# A nanobody on the winged face of an ArsR-type domain

## The site and the starting binder

The most distinctive feature of this site is a tryptophan displayed on a β-strand, a broad aromatic surface among mostly polar and charged neighbours. It belongs to an HTH arsR-type domain-containing protein from the TACK group of archaea. ArsR-type domains are best known from DNA-binding transcriptional regulators. The binder is a nanobody, a single antibody domain that makes contact mainly through three loops, CDR1 to CDR3.

Structures and binding effects alike were computed, not measured; they are plausible, but remain predictions.

Target sequence: MDEARRMLKVYRAIDNDHRLNILAVLSNEPGISFNDLAKRIGINRGLLAYHLGVLKRVRLVRCEYERRSKKFTRYWLTEEGMEIVRKFKLNENDEATSIKV

Starting nanobody sequence: EVQLVESGGGLVQPGGSLRLSCAASGYTSSILITGWYRQAPGKGREFVAAIYDSGGTGYADSVKGRFTISRDNSKNTVYLQMNSLRAEDTAVYYCAAIGRTGYLWDYWGQGTQVTVSS

Structure prediction before any mutation:
Amino acid sequence: MDEARRMLKVYRAIDNDHRLNILAVLSNEPGISFNDLAKRIGINRGLLAYHLGVLKRVRLVRCEYERRSKKFTRYWLTEEGMEIVRKFKLNENDEATSIKV
Amino acid sequence: EVQLVESGGGLVQPGGSLRLSCAASGYTSSILITGWYRQAPGKGREFVAAIYDSGGTGYADSVKGRFTISRDNSKNTVYLQMNSLRAEDTAVYYCAAIGRTGYLWDYWGQGTQVTVSS
């Protein structure tokens, strides 16, 4: 029961194009900065902070303070976040993997 | 439960290269992410590079294109290949790891000195 409720929360948290894209980027680049992530995703900083908050609440994403300012500045996936990326193949967009017969 | 030991530091001229190694021992299957930080005298610790156990890599802007992080799973060792070294790269380099259940960098090596000087 608790496992099912958790998975429902996780699926709701990833049911958004920006959040799926965030997970894909983080799977390929551990430790990307907040600013570089915003540029990569193509959204403003406020909207990125909101989506990161949603993903952190379900423990798919984590961050660490980089400087004495104690701001969260570097991001990476948790083990669960990595499992989601693999399950939904979120990081398989490279043209090199699209070999035709 | 996990021990990290760095090696490969030393003195090198500007434009030179060094390869750092981070050998892990103990419960190494618990490691999700391995990375490198550095600290110059009188400065805060700075992120350099990280690699997932699955192979994805990330770099600080100051080292992109010059440094490469890699791993050899058969040796439980992560490497940092440092090319085109500059004086500003002078620092103590620390290997660190995040465990699968950890939230922060739980494990740290003792550090290895890299000095870039003519």
């Amino acid at each position: 029961m608790d496992e099912a409720r958790r998975m429902l929360k996780v699926y709701r948290a990833i049911d958004n194009d920006h959040r799926l894209n965030i997970l894909a980027v983080l799977s390929n680049e551990p430790g990307i900065s907040f600013n570089d992530l915003a540029k990569r995703i193509g959204i403003n900083r406020g909207l990125l902070a909101y989506h990161l908050g949603v993903l952190k609440r379900v423990r798919l994403v984590r961050c660490e303070y980089e400087r004495r300012s104690k701001k969260f500045t570097r991001y990476w996936l948790t083990e669960e976040g990595m499992e989601i990326v693999r399950k939904f193949k979120l990081n398989e967009n490279d043209e090199a993997t699209s070999i035709k017969v | 439960e996990v021990q990290l030991v760095e090696s490969g530091g030393g003195l090198v001229q500007p434009g030179g290269s060094l390869r750092l190694s981070c050998a892990a021992s103990g419960y190494t299957s618990s490691i999700l992410i391995t990375g490198w930080y550095r600290q110059a005298p009188g400065k805060g610790r700075e992120f350099v590079a990280a690699i997932y156990d699955s192979g994805g890599t990330g770099y600080a802007d100051s080292v992109k294109g010059r440094f490469t992080i890699s791993r050899d799973n058969s040796k439980n060792t992560v490497y940092l290949q440092m090319n085109s070294l500059r004086a500003e790269d002078t620092a103590v380099y620390y290997c660190a790891a995040i465990g699968r259940t950890g939230y922060l960098w739980d494990y740290w090596g003792q550090g290895t000195q890299v000095t870039v000087s003519s």

Residues are numbered sequentially along each chain as shown, not by an antibody scheme. The tryptophan is the target's Trp76. Near it lie the strand residues Arg62 and Glu64, the Glu29-Pro30-Gly31 loop, and helix residues including Leu26, Glu79 and Met82. In the starting model, the binder's Ile33 packed against Trp76, while its Arg100 formed a salt bridge with the target's Glu79. Each variant below was compared with the reference, meaning the best design up to that point.

## CDR2 between the helices and the Pro30 loop

The first variant combined Y52W and S54D. Tyr52's side chain hydrogen-bonded to the backbone of the target's Leu26 and Leu77 and packed against Leu26, Ser27, Pro30 and Met82; Ser54 only grazed Met82. Together, the substitutions were predicted to make a much looser binder than the reference, which stayed unchanged. Neither new side chain could be placed confidently. Tryptophan is bulkier than tyrosine and lacks its hydroxyl, which may have contributed, but the pair does not separate the two effects.

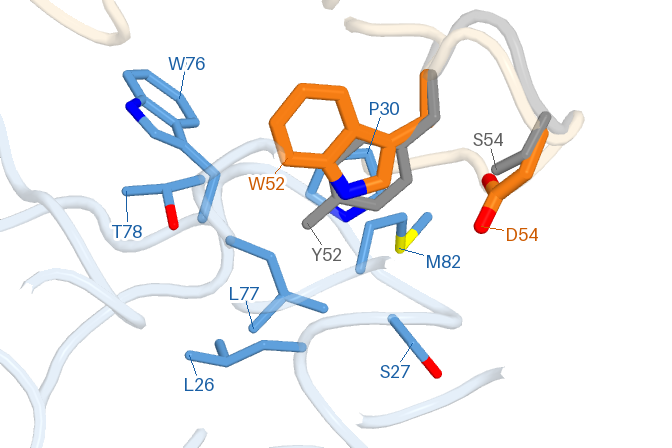
Close-up of Y52W and S54D laid onto the earlier pose, with old side chains gray, new ones orange, and the target's Leu26, Ser27, Pro30, Trp76, Leu77, Thr78 and Met82 blue. Only one of the repeated predictions is pictured each time, with dashes for its possible hydrogen bonds; the description keeps to bonds found in a majority of the models.

G58I came next. Gly58 lay lightly against the target's Glu29 and Pro30. The modelled consequence for complex formation was a large loss, so glycine was kept. Ile58 had no reliable placement, perhaps because there was little room for a side chain so close to the target's loop.

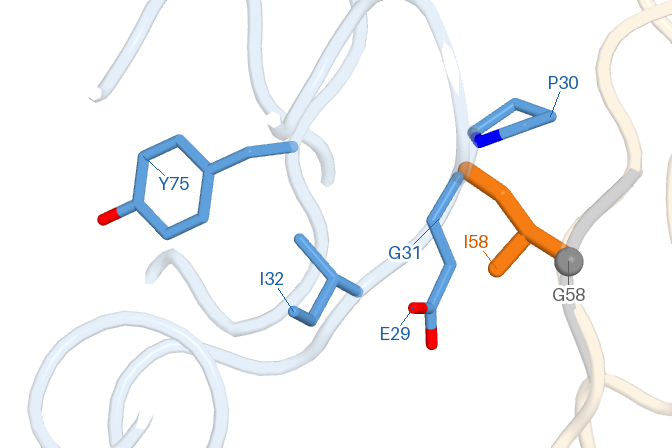
Close-up of G58I laid onto the earlier pose, with the target's Glu29, Pro30, Gly31, Ile32 and Tyr75.

## CDR3 along the Arg62 strand

The next variant paired I98W with G102R. Ile98 made slight contact with the target's Arg62, and Gly102 hydrogen-bonded to Arg62 through its backbone. The predicted annotation was affinity-lowering, and the reference stood. Trp98 now packed against Arg62, Trp76 and Thr78, and Arg102 kept the backbone hydrogen bond. Elsewhere, the binder's Ala50 gained packing on Trp76, but Leu32 lost Thr78 and Tyr103 lost its packing on Arg62. Placing a positive arginine near the target's own arginine may have been unfavourable, though the paired design leaves this unproven.

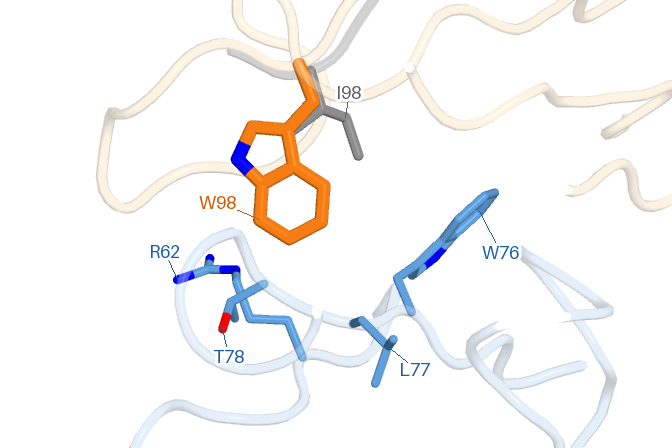
Close-up of I98W, with the target's Arg62, Trp76, Leu77 and Thr78.

Y103F removed only a hydroxyl. Tyr103 had packed against the target's Arg62. The variant was expected to roughly equal the reference in binding, and Tyr103 was retained. Phe103 touched Arg62 only lightly, suggesting that neither the hydroxyl nor the fuller packing mattered much here.

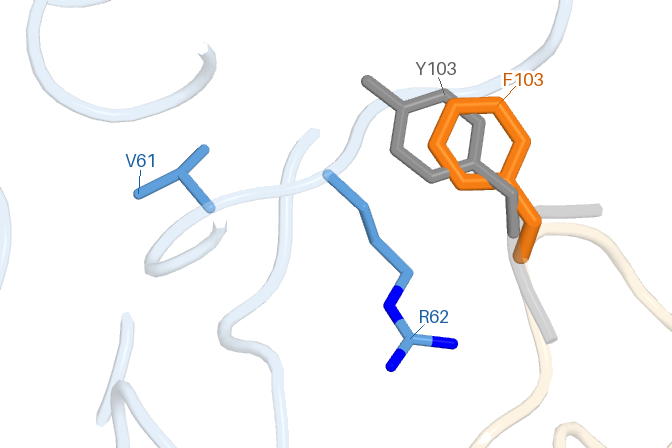
Close-up of Y103F, with the target's Val61 and Arg62.

## CDR1 by the Glu79 helix, and CDR3 again

The following variant joined L32M to Y103D. Leu32 packed against the target's Thr78 and Glu79, and Tyr103 against Arg62. Binding was predicted to improve over the reference, so both substitutions were carried forward. Met32 kept its two contacts and added Met82, while Asp103 hydrogen-bonded to Arg62 through its backbone; the binder's Phe47 lost packing on Gly31. An acidic residue near a basic one is a plausible benefit, but the gain cannot be assigned to either substitution alone.

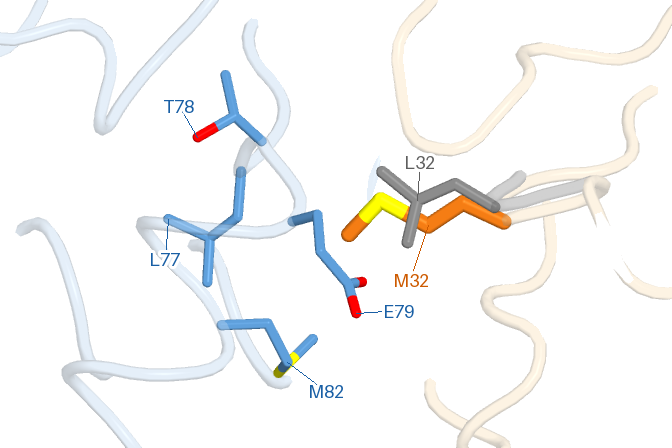
Close-up of L32M, with the target's Leu77, Thr78, Glu79 and Met82.

With Met32 and Asp103 in place, G99L was introduced. Gly99 sat at the edge of the target's Arg62, making minimal contact. The substitution was predicted to yield a tighter binder than the reference, and Leu99 was carried forward. Its contact with Arg62 remained just as slight, so the modelled contacts do not explain the gain.

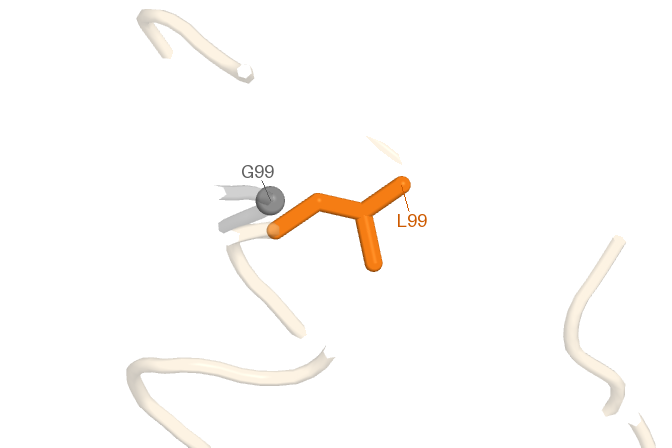
Close-up of G99L, where no target residue is close enough to be drawn.

## The Pro30 loop and Trp76

G58A returned to the glycine beside the target's Glu29 and Pro30, this time adding only a methyl group. The computed consequence for complex formation was a large loss, and Gly58 stayed. Ala58 actually packed against both Glu29 and Pro30. More contact therefore did not mean better predicted binding; even a small side chain may crowd this position.

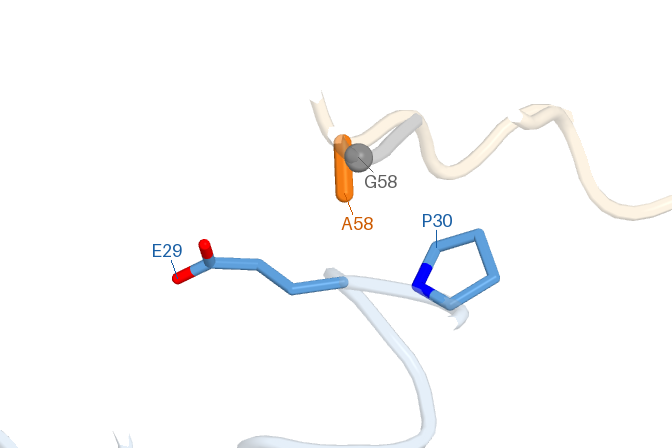
Close-up of G58A, with the target's Glu29 and Pro30.

I33A shortened the CDR1 side chain that packed against the target's Trp76. The variant was annotated, again as a prediction, as affinity-lowering, and Ile33 was kept. Ala33 had no steady contact with the target. Met32 gained packing on Leu77, but Tyr52 lost its packing on Leu26. The likeliest reason is the loss of nonpolar surface against the tryptophan.

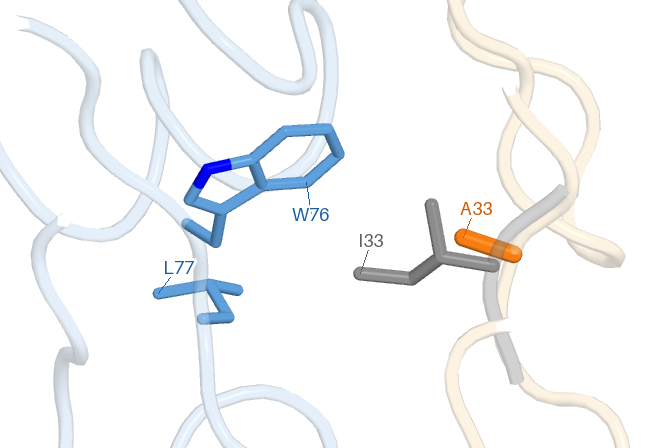
Close-up of I33A, with the target's Trp76 and Leu77.

## The tip of CDR2

The next variant combined T57I in CDR2 with L99D in CDR3. Thr57 shared a backbone-to-backbone hydrogen bond with the target's Asn28, and Leu99 made slight contact with Arg62. The variant was expected to fall short of the reference, which was left as it was. Ile57 preserved the hydrogen bond and Asp99 still only brushed Arg62. These contacts do not account for the loss, nor show which substitution caused it.

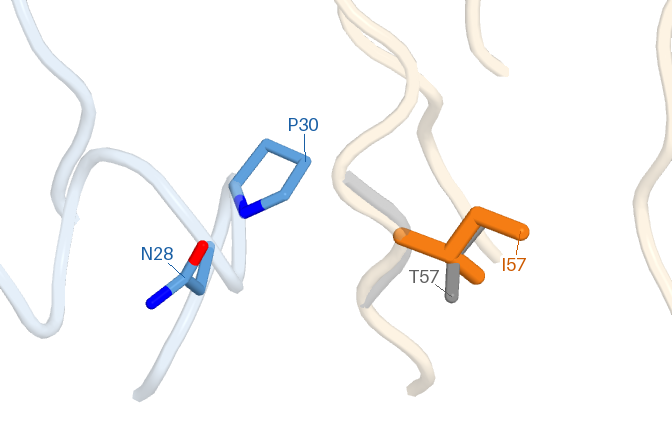
Close-up of T57I, with the target's Asn28 and Pro30.

S54I replaced a small polar residue that lay at the margin of the target's Met82 and Arg86. Binding was predicted to deteriorate versus the reference, so Ser54 remained. Ile54 packed against Met82, a reasonable nonpolar pairing in itself, so the contacts offer no explanation for the result.

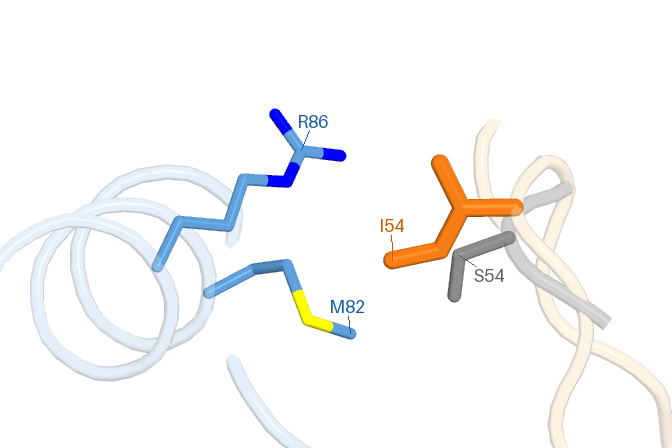
Close-up of S54I, with the target's Met82 and Arg86.

G56P altered a glycine that made only faint contact with the target's Ser27, Asn28 and Pro30. The model favoured a tighter binder than the reference, and Pro56 was carried forward with Met32, Leu99 and Asp103. Pro56 packed against Asn28, and the binder's Tyr37 gained packing on Glu64. Proline's larger surface may have helped fill the space beside Asn28.

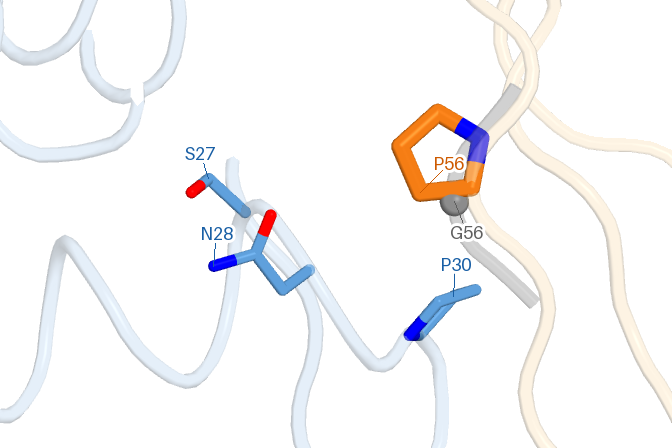
Close-up of G56P, with the target's Ser27, Asn28 and Pro30.

G58L placed a larger nonpolar side chain where glycine skimmed the target's Glu29 and Pro30. For complex formation, the predicted result was a large loss, and the reference kept Gly58. Leu58 could not be positioned with confidence, consistent with a lack of space at this point.

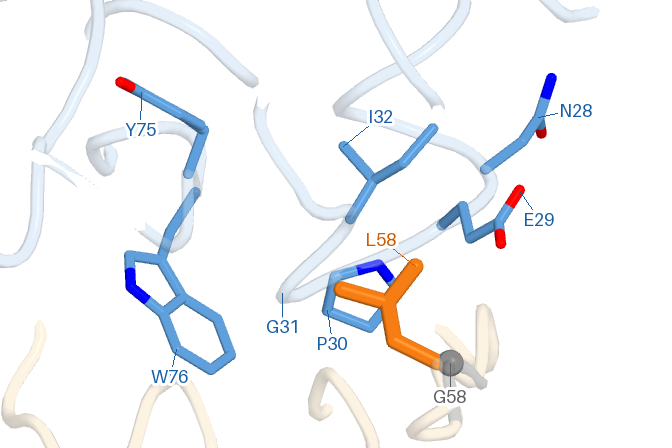
Close-up of G58L laid onto the earlier pose, with the target's Asn28, Glu29, Pro30, Gly31, Ile32, Tyr75 and Trp76.

## From Arg62 back to the base of CDR2

D103E lengthened an acidic side chain without changing its charge. Asp103 hydrogen-bonded to the target's Arg62 through its backbone. The variant was annotated as essentially affinity-preserving, a prediction that left Asp103 in the reference. Glu103 made the same backbone hydrogen bond, and the retained negative charge fits the similar result.

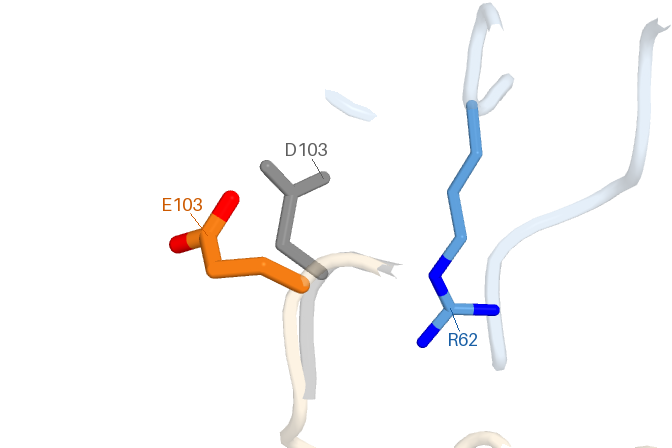
Close-up of D103E, with the target's Arg62.

Y52W was then tested alone. Tyr52 still hydrogen-bonded through its side chain to the backbone of the target's Leu26 and Leu77, and packed against Leu26, Ser27, Pro30 and Met82. The variant was expected to fall far short of the reference, and tyrosine stayed. Trp52 had no trustworthy placement. Here the substitution was sufficient by itself for a large predicted loss, plausibly because tryptophan could not replace both the size and the hydroxyl of tyrosine.

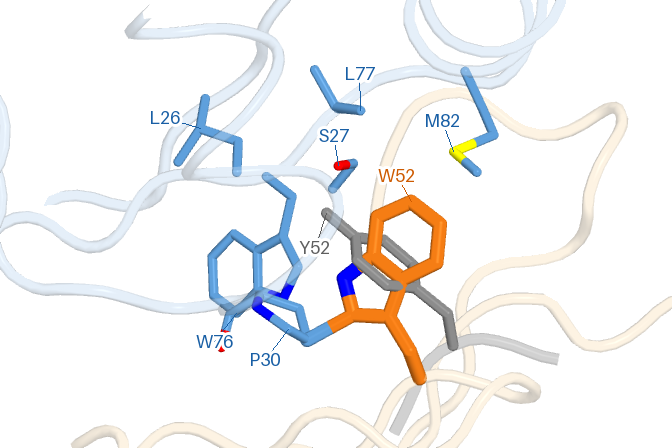
Close-up of Y52W, with the target's Leu26, Ser27, Pro30, Trp76, Leu77 and Met82.

Another variant paired G58H with L104R. Gly58 lightly contacted the target's Glu29 and Pro30, while Leu104 packed against Arg62 and Glu64. Binding was predicted to deteriorate severely versus the reference, which was not changed. His58 hydrogen-bonded to Glu29 and packed against Glu29, Pro30, Gly31 and Ile32, whereas Arg104 hardly met Glu64. Ile98 gained Trp76 and Trp105 gained Glu64, but Tyr37 lost both its hydrogen bond to Glu64 and its packing there. Crowding at position 58 may have outweighed the new contacts, though Arg104 could also have contributed.

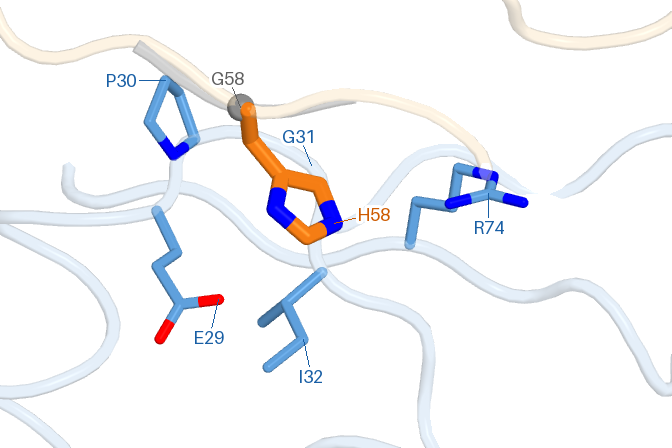
Close-up of G58H, with the target's Glu29, Pro30, Gly31, Ile32 and Arg74.

A50E and T57Y were made together. Ala50 packed against the target's Pro30 and Trp76, and Thr57 made light contact with Asn28, Glu29 and Pro30. The pair was predicted to give a much looser binder than the reference, so neither substitution was kept. Neither new side chain had a dependable pose. A charged glutamate would suit the nonpolar surroundings of Ala50 poorly, but the larger Tyr57 may also have played a part.

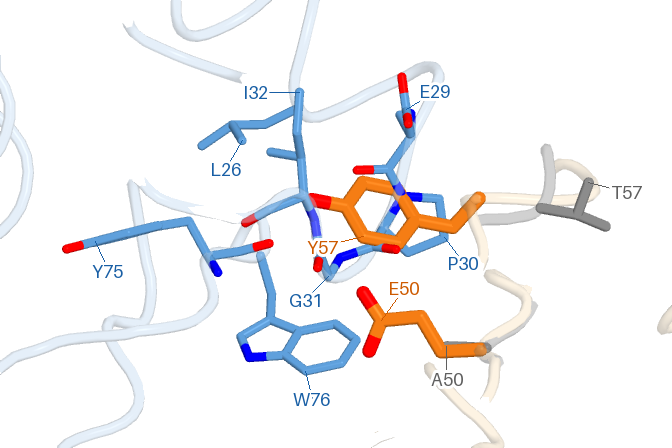
Close-up of A50E and T57Y laid onto the earlier pose, with the target's Leu26, Glu29, Pro30, Gly31, Ile32, Tyr75 and Trp76.

## What this target wants from a binder

The overall best design carried L32M, G56P, G99L and Y103D, and was predicted to bind far better than the starting nanobody.

Final nanobody sequence: EVQLVESGGGLVQPGGSLRLSCAASGYTSSIMITGWYRQAPGKGREFVAAIYDSGPTGYADSVKGRFTISRDNSKNTVYLQMNSLRAEDTAVYYCAAILRTGDLWDYWGQGTQVTVSS

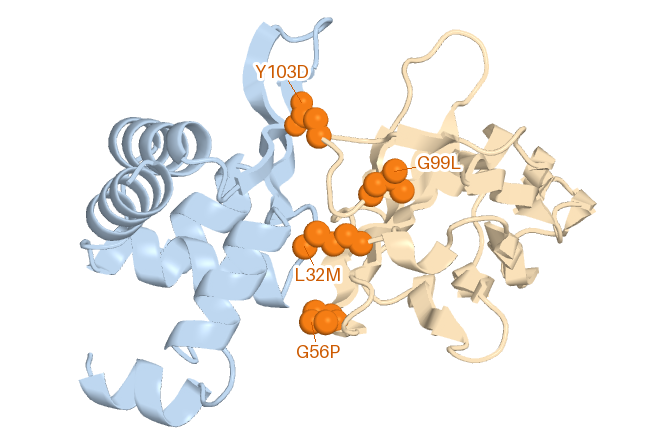
The whole final complex, with the target pale blue, the binder pale orange, and the side chains that differ from the start shown as orange spheres.

The predictions favor a nonpolar side chain at binder position 33, large enough to cover the target's Trp76; alanine was too small. At position 52 they favor tyrosine, which combines packing with side-chain hydrogen bonds to the target's backbone. Tryptophan is best avoided there.

Position 58 calls for glycine. Alanine, isoleucine and leucine each brought a large predicted loss, and histidine did so alongside L104R. New contacts at this position were no guarantee of benefit. Nearby, proline at 56 was favored, and serine at 54 was preferred to isoleucine. Small Ala50 and Thr57 remain the safer choices, although their replacements were tested only in combinations.

Facing Arg62, position 103 tolerated tyrosine or phenylalanine in the starting background, and aspartate or glutamate later. Aspartate arrived in an improved pair with Met32, so its own contribution is unresolved, as is methionine's. Leucine at 99 was favored for reasons the contacts do not reveal. Added arginines at 102 and 104 appeared only in weaker pairs, which makes extra positive charge near Arg62 a reasonable thing to avoid, but not a proven fault.